# Antibody replacements at the interface with a DUF6894 protein

The antibody Fv covers a helix and the neighboring strand of its target, a DUF6894 domain-containing protein from Alphaproteobacteria. The light chain lies mainly over the helix, while the heavy chain follows the strand. All structures and binding outcomes here are predictions from modeling, not measurements.

Target: MGRFYFHLKSAGVVIPDEEGQDLPSLSVAQCEALSSARELLANAIKAGRSELPESFVIADEEGRVLDTIQLATVRPKSLNK

Starting design: VH: QVQLQQPGTDLVKPGASVKLSCKASGYDFTDNLMHWVKQRPGQGLEWIGNIYPANGSTNQNEKFKNKATLTVDKSSSTAYMHLSSLTSEDSAVYYCAILQNSSFYWGQGTTLTVSS VL: DIVMTQSQKFMSTSVGDRVSVTCKASQNVYIALAWYQQKPGQSPKALIYSATDRKSGVPDRFTGSGSGTDFTLTISDVQSEDLTEYFCEQHDSTLVTFGGGTKLEIK

This is the structural model for those sequences.
Amino acid sequence: MGRFYFHLKSAGVVIPDEEGQDLPSLSVAQCEALSSARELLANAIKAGRSELPESFVIADEEGRVLDTIQLATVRPKSLNK
Amino acid sequence: QVQLQQPGTDLVKPGASVKLSCKASGYDFTDNLMHWVKQRPGQGLEWIGNIYPANGSTNQNEKFKNKATLTVDKSSSTAYMHLSSLTSEDSAVYYCAILQNSSFYWGQGTTLTVSS
Amino acid sequence: DIVMTQSQKFMSTSVGDRVSVTCKASQNVYIALAWYQQKPGQSPKALIYSATDRKSGVPDRFTGSGSGTDFTLTISDVQSEDLTEYFCEQHDSTLVTFGGGTKLEIK
Repeated sequence: MGRFYFHLKSAGVVIPDEEGQDLPSLSVAQCEALSSARELLANAIKAGRSELPESFVIADEEGRVLDTIQLATVRPKSLNK
Repeated sequence: QVQLQQPGTDLVKPGASVKLSCKASGYDFTDNLMHWVKQRPGQGLEWIGNIYPANGSTNQNEKFKNKATLTVDKSSSTAYMHLSSLTSEDSAVYYCAILQNSSFYWGQGTTLTVSS
Repeated sequence: DIVMTQSQKFMSTSVGDRVSVTCKASQNVYIALAWYQQKPGQSPKALIYSATDRKSGVPDRFTGSGSGTDFTLTISDVQSEDLTEYFCEQHDSTLVTFGGGTKLEIK
């Protein structure tokens, strides 16, 4: 169990997650970040937006960056999957 | 693009020490944990620990607490692992690695041979 | 500690076959599991993350499935270059653990 922070990075600007989330592990935090990234992408498509944030940054309570999830790599899965 | 460059081989005598290097490029070295992993021939992978380059803080597998010391040089974007009191059990391939997009990106590995 | 178990060390298969490599976690890891391929003398390469998601550039014949404690990497239409070693992995900020590996061999 640990507290993880999901910062949103776009165009050199970091939008911090001030609240964080208590999750069982980094692996679960990565799954949460992927789910959030996919939701952002889906909402941008529905709204007709072409501009997307660069990434989610997963950090711990000490501010250490544990992983970075690039939104370009989490595009919606093909319908035939 | 992430690149983690490690020397290919190192040969050392029992009882000596060695300092293995991992030179990083293609990402923000200071804002990503650097992990170290040991792989003995015909055996599985063992996580040694990690270091956060921005402040030098570490987490280590208790098994390696007295064997490995992790450091960084931020100015050269290079991570180091110092292995002490070498025995034949330390002969292995040692990888540095970082998490990107929920999986490890690995260095090429250094094959360490501790001569009998 | 979370123990990752790959019960089969070796599996025999033939080019064109379908083969499944299994991984069992000692406790619930949800869908937070990665699969790696490692060819002799090379570093591991990621194939699957989050149990089911293929990394960019990984062929469609590699499919990940499962959640919780039981996970499977399935290779359809096995190619000769696929006859190598596969292992699973889970990680957190303080502990990373790997499966013991499964080597695919020609039948």

Numbering is sequential along each chain. Antibody residues are marked heavy or light, and unmarked residues belong to the target.

## 1. Heavy Y52R

Heavy Y52R is predicted to bind far worse than the starting design. The tyrosine rests against R64 and V65 and hydrogen-bonds to the V65 backbone. The mutant cannot be placed reliably, but repulsion between the new arginine and R64 is a plausible cause.

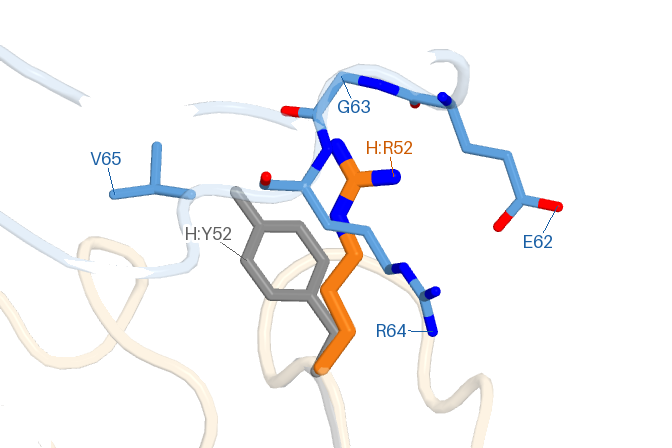
Heavy Y52R overlaid on the earlier pose near R64 and V65, with the old side chain gray, the new one orange and target residues blue. In every panel, a dashed line is a polar contact in that particular model; only those that persist from model to model count as bonds in the text.

## 2. Heavy Y52N/S102A, light Y30F/S50Q

Heavy Y52N/S102A with light Y30F/S50Q is computed to be favorable and becomes the best design so far. Light Q50 reaches the S27 backbone and lies against L34, which the shorter serine only grazes. Light F30 keeps P24 and exchanges V28 for S25, heavy A102 preserves the contacts with Q30 and D67, and heavy N52 largely releases the strand. Elsewhere, heavy D31 gains a salt bridge to K9 and heavy N32 a hydrogen bond to T68, while some packing is lost. No single replacement can be credited.

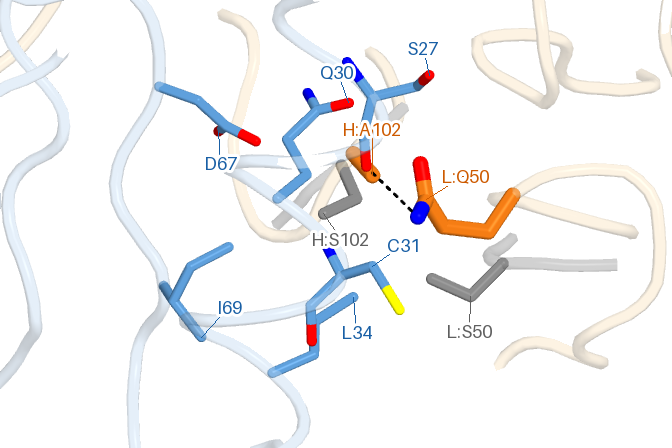
Heavy S102A and light S50Q with S27, Q30, L34 and D67.

## 3. Heavy L33R/A102S, light F30Y/Q50S

Predicted binding is greatly reduced by heavy L33R/A102S with light F30Y/Q50S, and no dependable complex emerges. Three replacements restore starting residues, one removing the glutamine that reaches S27. The fourth puts arginine where leucine grazes V65, possibly too near the positive R64.

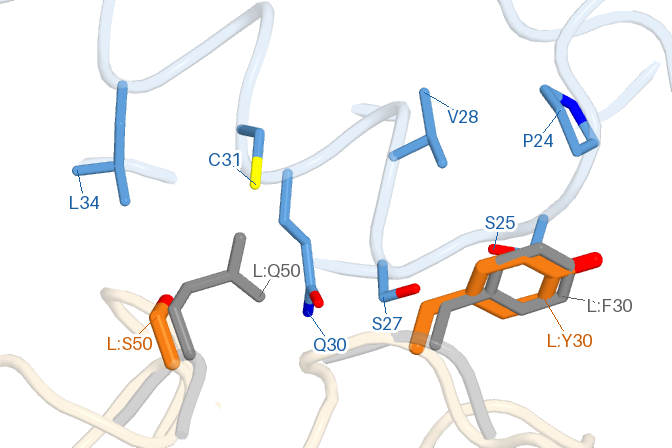
Light F30Y/Q50S with P24, S25, S27 and L34.

## 4. Heavy N59D, light Q50Y

Heavy N59D with light Q50Y is predicted to destabilize the complex severely. Heavy N59 only skims R64, whereas light Q50 engages S27 and L34. A tyrosine ring may crowd the helix, although the mutant's placement is too uncertain to tell.

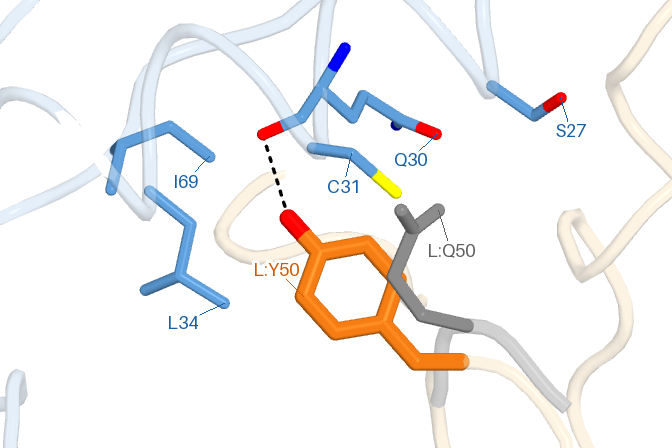
Light Q50Y with S27, Q30, C31 and L34.

## 5. Light I31A/D92E

Light I31A/D92E is predicted to bind better, and both replacements are carried forward. Alanine keeps the hydrogen bond to S27, which uses the antibody backbone. Glutamate, one methylene longer than aspartate, trades a bond to S25 for one to the L26 backbone. An acid may suit the exposed amides at the start of this helix, offsetting the lost contact between light F30 and P24.

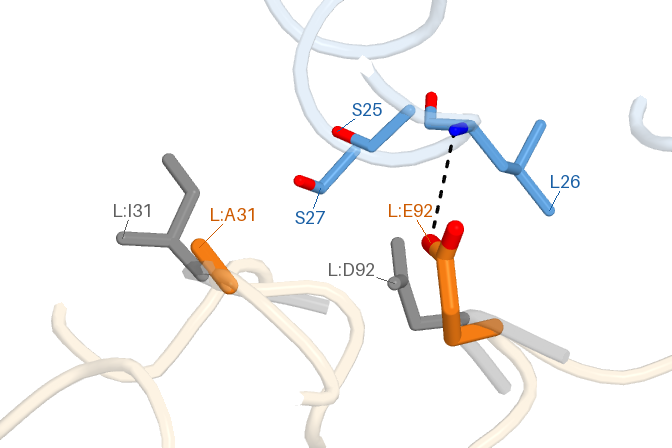
Light I31A/D92E with S25, L26 and S27.

## 6. Heavy N101H, light A32Q/Q50H/S56D

Heavy N101H with light A32Q/Q50H/S56D is computed to be highly unfavorable, leaving no reliable structure. Beforehand, heavy N101 bonds to D67, T68, Q70 and T73, light A32 and light Q50 face S27 and Q30, and light S56 bonds to R75. Bulkier residues may disturb both strand and helix contacts.

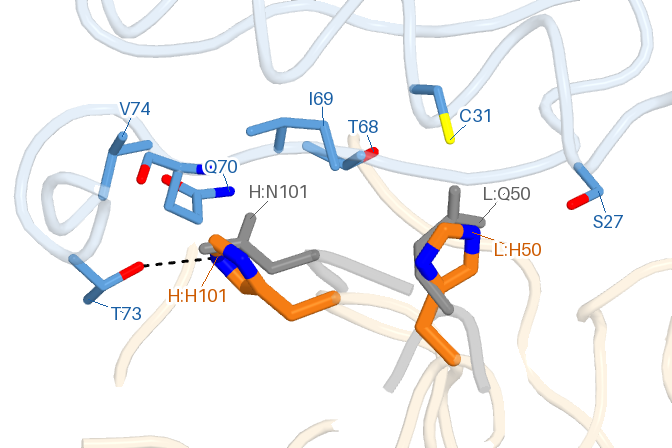
Heavy N101H and light Q50H with S27, T68, Q70 and T73.

## 7. Light S56G

Predicted binding is essentially unchanged by light S56G, which is not retained. Glycine lacks the hydroxyl of serine, and the hydrogen bond to R75 disappears, suggesting that it contributes little.

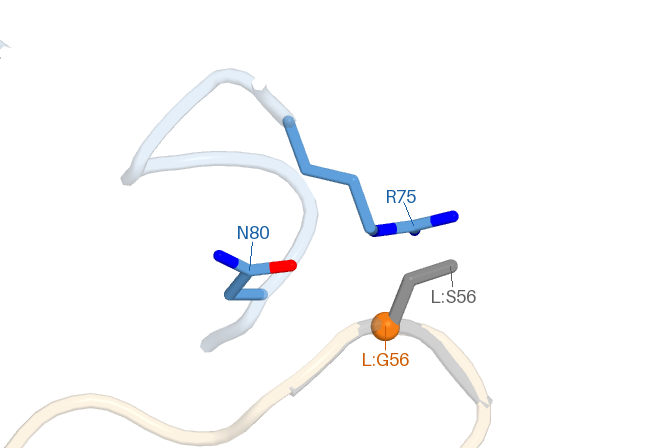
Light S56G with R75 and N80.

## 8. Light F30K/Q50S

Light F30K/Q50S is predicted to be strongly deleterious. Lysine still touches S25, but serine gives up the glutamine's contacts with S27 and Q30, and light E92 loses its bond to L26. The hold on the helix appears to loosen, through either replacement or both.

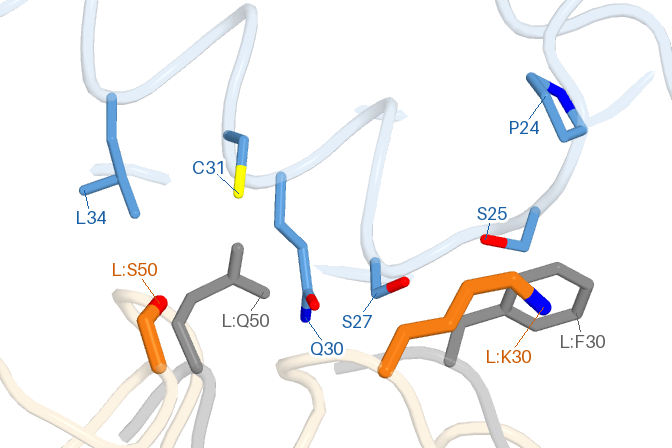
Light F30K/Q50S with S25, S27, Q30 and L34.

## 9. Heavy L33T

Heavy L33T is predicted to stabilize the complex and joins the best design so far. Leucine merely rests on V65, whereas threonine hydrogen-bonds to its backbone, and heavy D31 gains contact with V57. This isolated replacement suggests that the strand's exposed backbone prefers a small polar partner to a hydrocarbon.

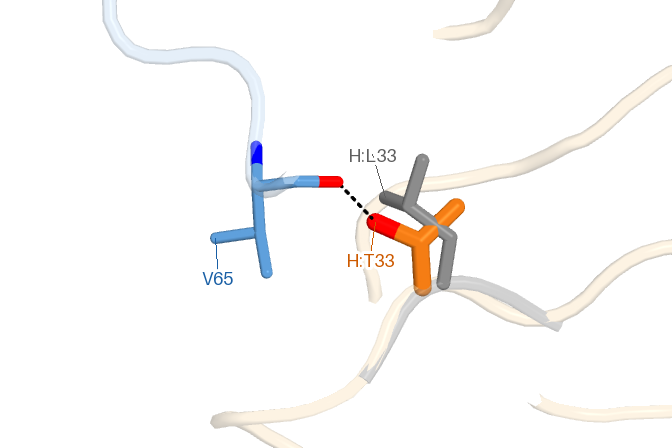
Heavy L33T with V65.

## 10. Light R54D

Light R54D is predicted to be neutral and is not kept. The arginine's bond to the N80 backbone is lost, and aspartate only brushes R75 and K81. Tolerance of a charge reversal suggests a peripheral position.

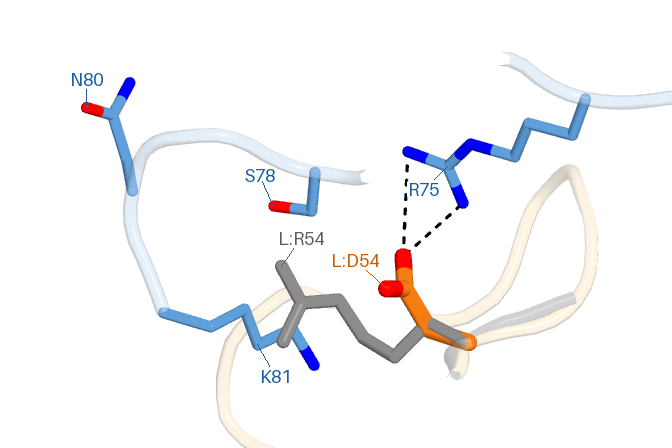
Light R54D with R75, N80 and K81.

## 11. Heavy N32H, light A32V

Heavy N32H with light A32V is predicted to bind much worse. Histidine shifts a hydrogen bond from T68 to Q70, and valine presses on L26 and S27 where alanine made little contact. Light A31 loses its bond to S27, light E92 leaves S25, and heavy D31 leaves V57. The added bulk may displace these neighbors.

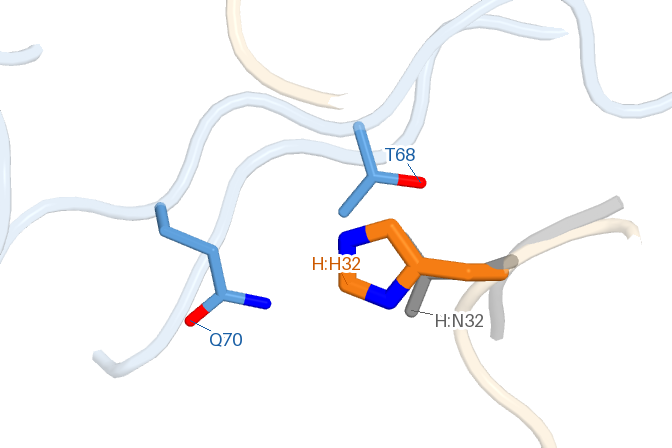
Heavy N32H with T68 and Q70.

## 12. Heavy D28F/D31E/A102V, light A31P

Predicted binding is sharply reduced by heavy D28F/D31E/A102V with light A31P. Phenylalanine forfeits a salt bridge to K9, while glutamate keeps its own but loses V57 and T68. Proline, lacking an amide hydrogen, loses the backbone bond to S27. Valine adds packing against Q30 and L34, apparently too little to repay the missing polar contacts, which include that of heavy N32 with T68.

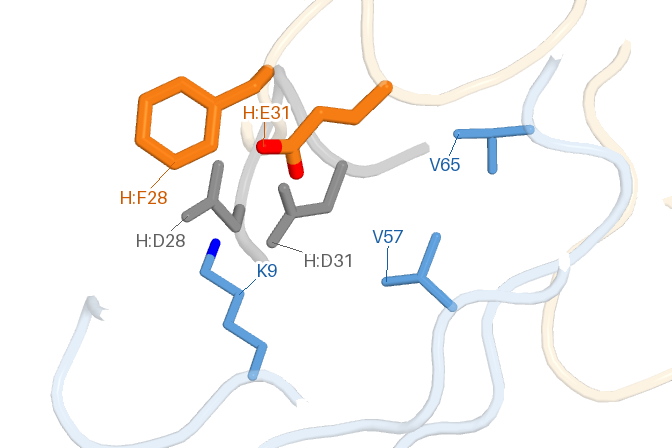
Heavy D28F/D31E with K9, V57 and V65.

## 13. Heavy D28V, light F30Y

Heavy D28V with light F30Y leaves predicted binding about the same, and neither is retained. Tyrosine meets S25 as phenylalanine does. Valine abandons the aspartate's salt bridge to K9, which seems dispensable, perhaps because heavy D31 also pairs with that lysine.

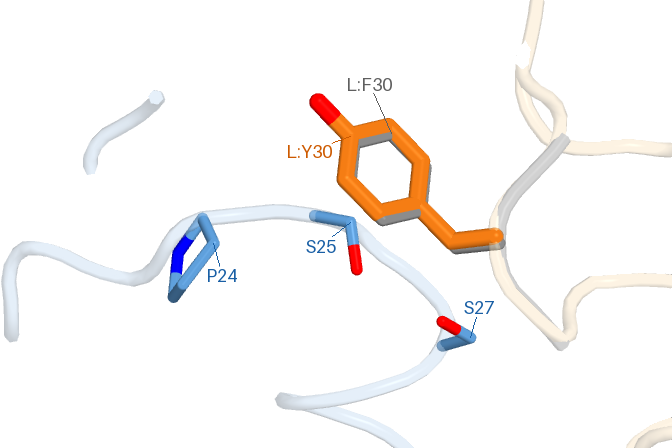
Light F30Y with P24, S25 and S27.

## 14. Heavy N32F/N101Q, light A31I/H91R

Heavy N32F/N101Q with light A31I/H91R is computed to be very unfavorable, and its binding mode is unresolved. All four enlarge or lengthen hydrogen-bonding residues: heavy N32 at T68, heavy N101 along the strand, light A31 at S27 and light H91 at Q30. Crowding is plausible but unconfirmed.

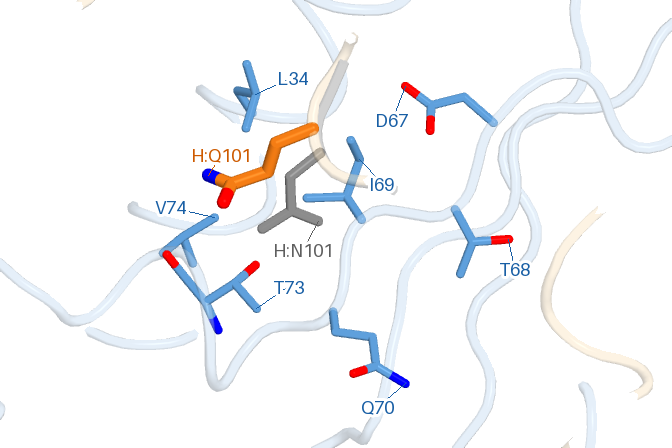
Heavy N101Q with D67, T68, Q70 and T73.

## 15. Light T94Q

Light T94Q is predicted to be neutral, so threonine stays. Both side chains hydrogen-bond to R64, and the glutamine's extra packing there brings no evident benefit.

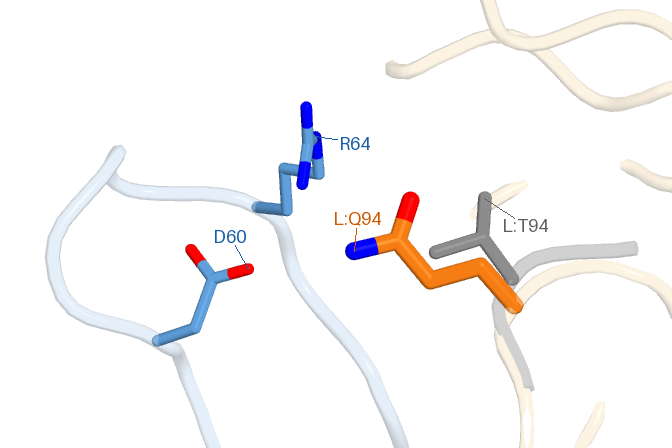
Light T94Q with D60 and R64.

## 16. Heavy N55D, light F30Y/A31F/Q50S

Heavy N55D with light F30Y/A31F/Q50S is predicted to bind worse. Heavy position 55 has no persistent contact either way, and light positions 30 and 31 keep theirs with S25 and S27. Light S50 loses the glutamine's bond to the S27 backbone, the likeliest cause.

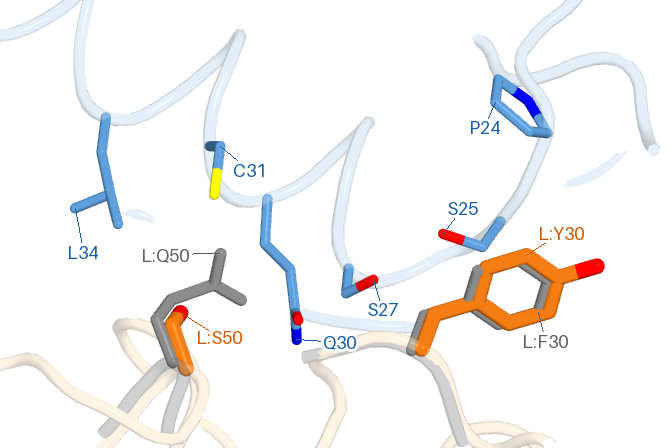
Light F30Y/Q50S with S25, S27 and C31.

## 17. Heavy D31Y/L99V/N101E, light R54H

Heavy D31Y/L99V/N101E with light R54H is predicted to be deleterious. Tyrosine touches K9 but cannot form the salt bridge, and histidine loses N80. Valine and glutamate preserve their predecessors' contacts, although heavy Q100 loses D67 and Q70. The missing salt bridge or the new negative charge near D67 may be responsible.

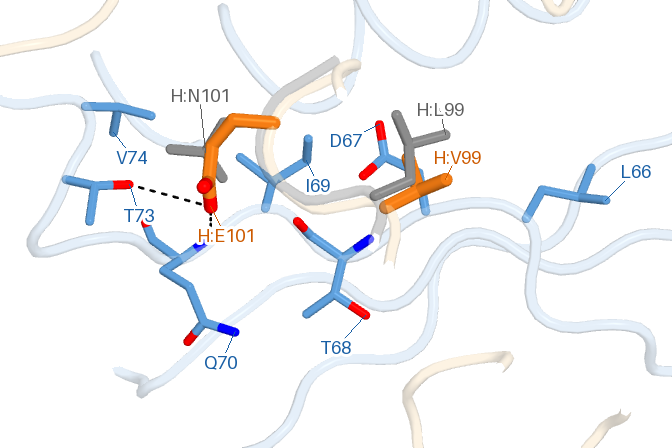
Heavy L99V/N101E with D67, T68, Q70 and T73.

## What the predictions favor

The best design overall carries heavy L33T/Y52N/S102A and light Y30F/I31A/S50Q/D92E, and is predicted to bind far better than the starting design.

Final design: VH: QVQLQQPGTDLVKPGASVKLSCKASGYDFTDNTMHWVKQRPGQGLEWIGNINPANGSTNQNEKFKNKATLTVDKSSSTAYMHLSSLTSEDSAVYYCAILQNASFYWGQGTTLTVSS VL: DIVMTQSQKFMSTSVGDRVSVTCKASQNVFAALAWYQQKPGQSPKALIYQATDRKSGVPDRFTGSGSGTDFTLTISDVQSEDLTEYFCEQHESTLVTFGGGTKLEIK

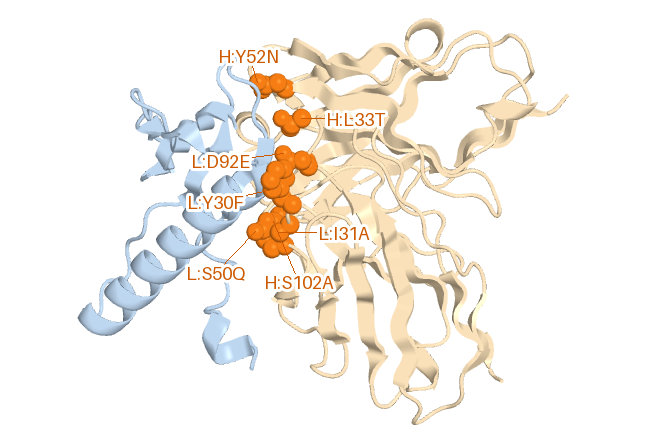
The final complex, with the target pale blue, the antibody pale orange and side chains that differ from the start as orange spheres.

Along the strand, the predictions favor compact residues that hydrogen-bond to the target. Threonine at heavy 33, facing the V65 backbone, has the most direct support. Asparagines at heavy 32 and 101 engage the stretch from D67 to T73, a small residue at heavy 102 bonds to D67 through its backbone, and aspartate at heavy 31 pairs with K9.

At the helix, they favor glutamine at light 50, glutamate at light 92, histidine at light 91, alanines at light 31 and 32, and an aromatic ring at light 30. Every mutant that removes light Q50 is predicted to bind worse, although these preferences all rest on combined replacements. Light Y49 and light D53 contact L34, R38 and K77 but are untested.

Heavy 28 and light 54, 56 and 94 appear tolerant. The predictions disfavor arginine at heavy 52 and, less directly, arginine at heavy 33, added bulk at position 32 of either chain, and larger residues at heavy 101 or light 31.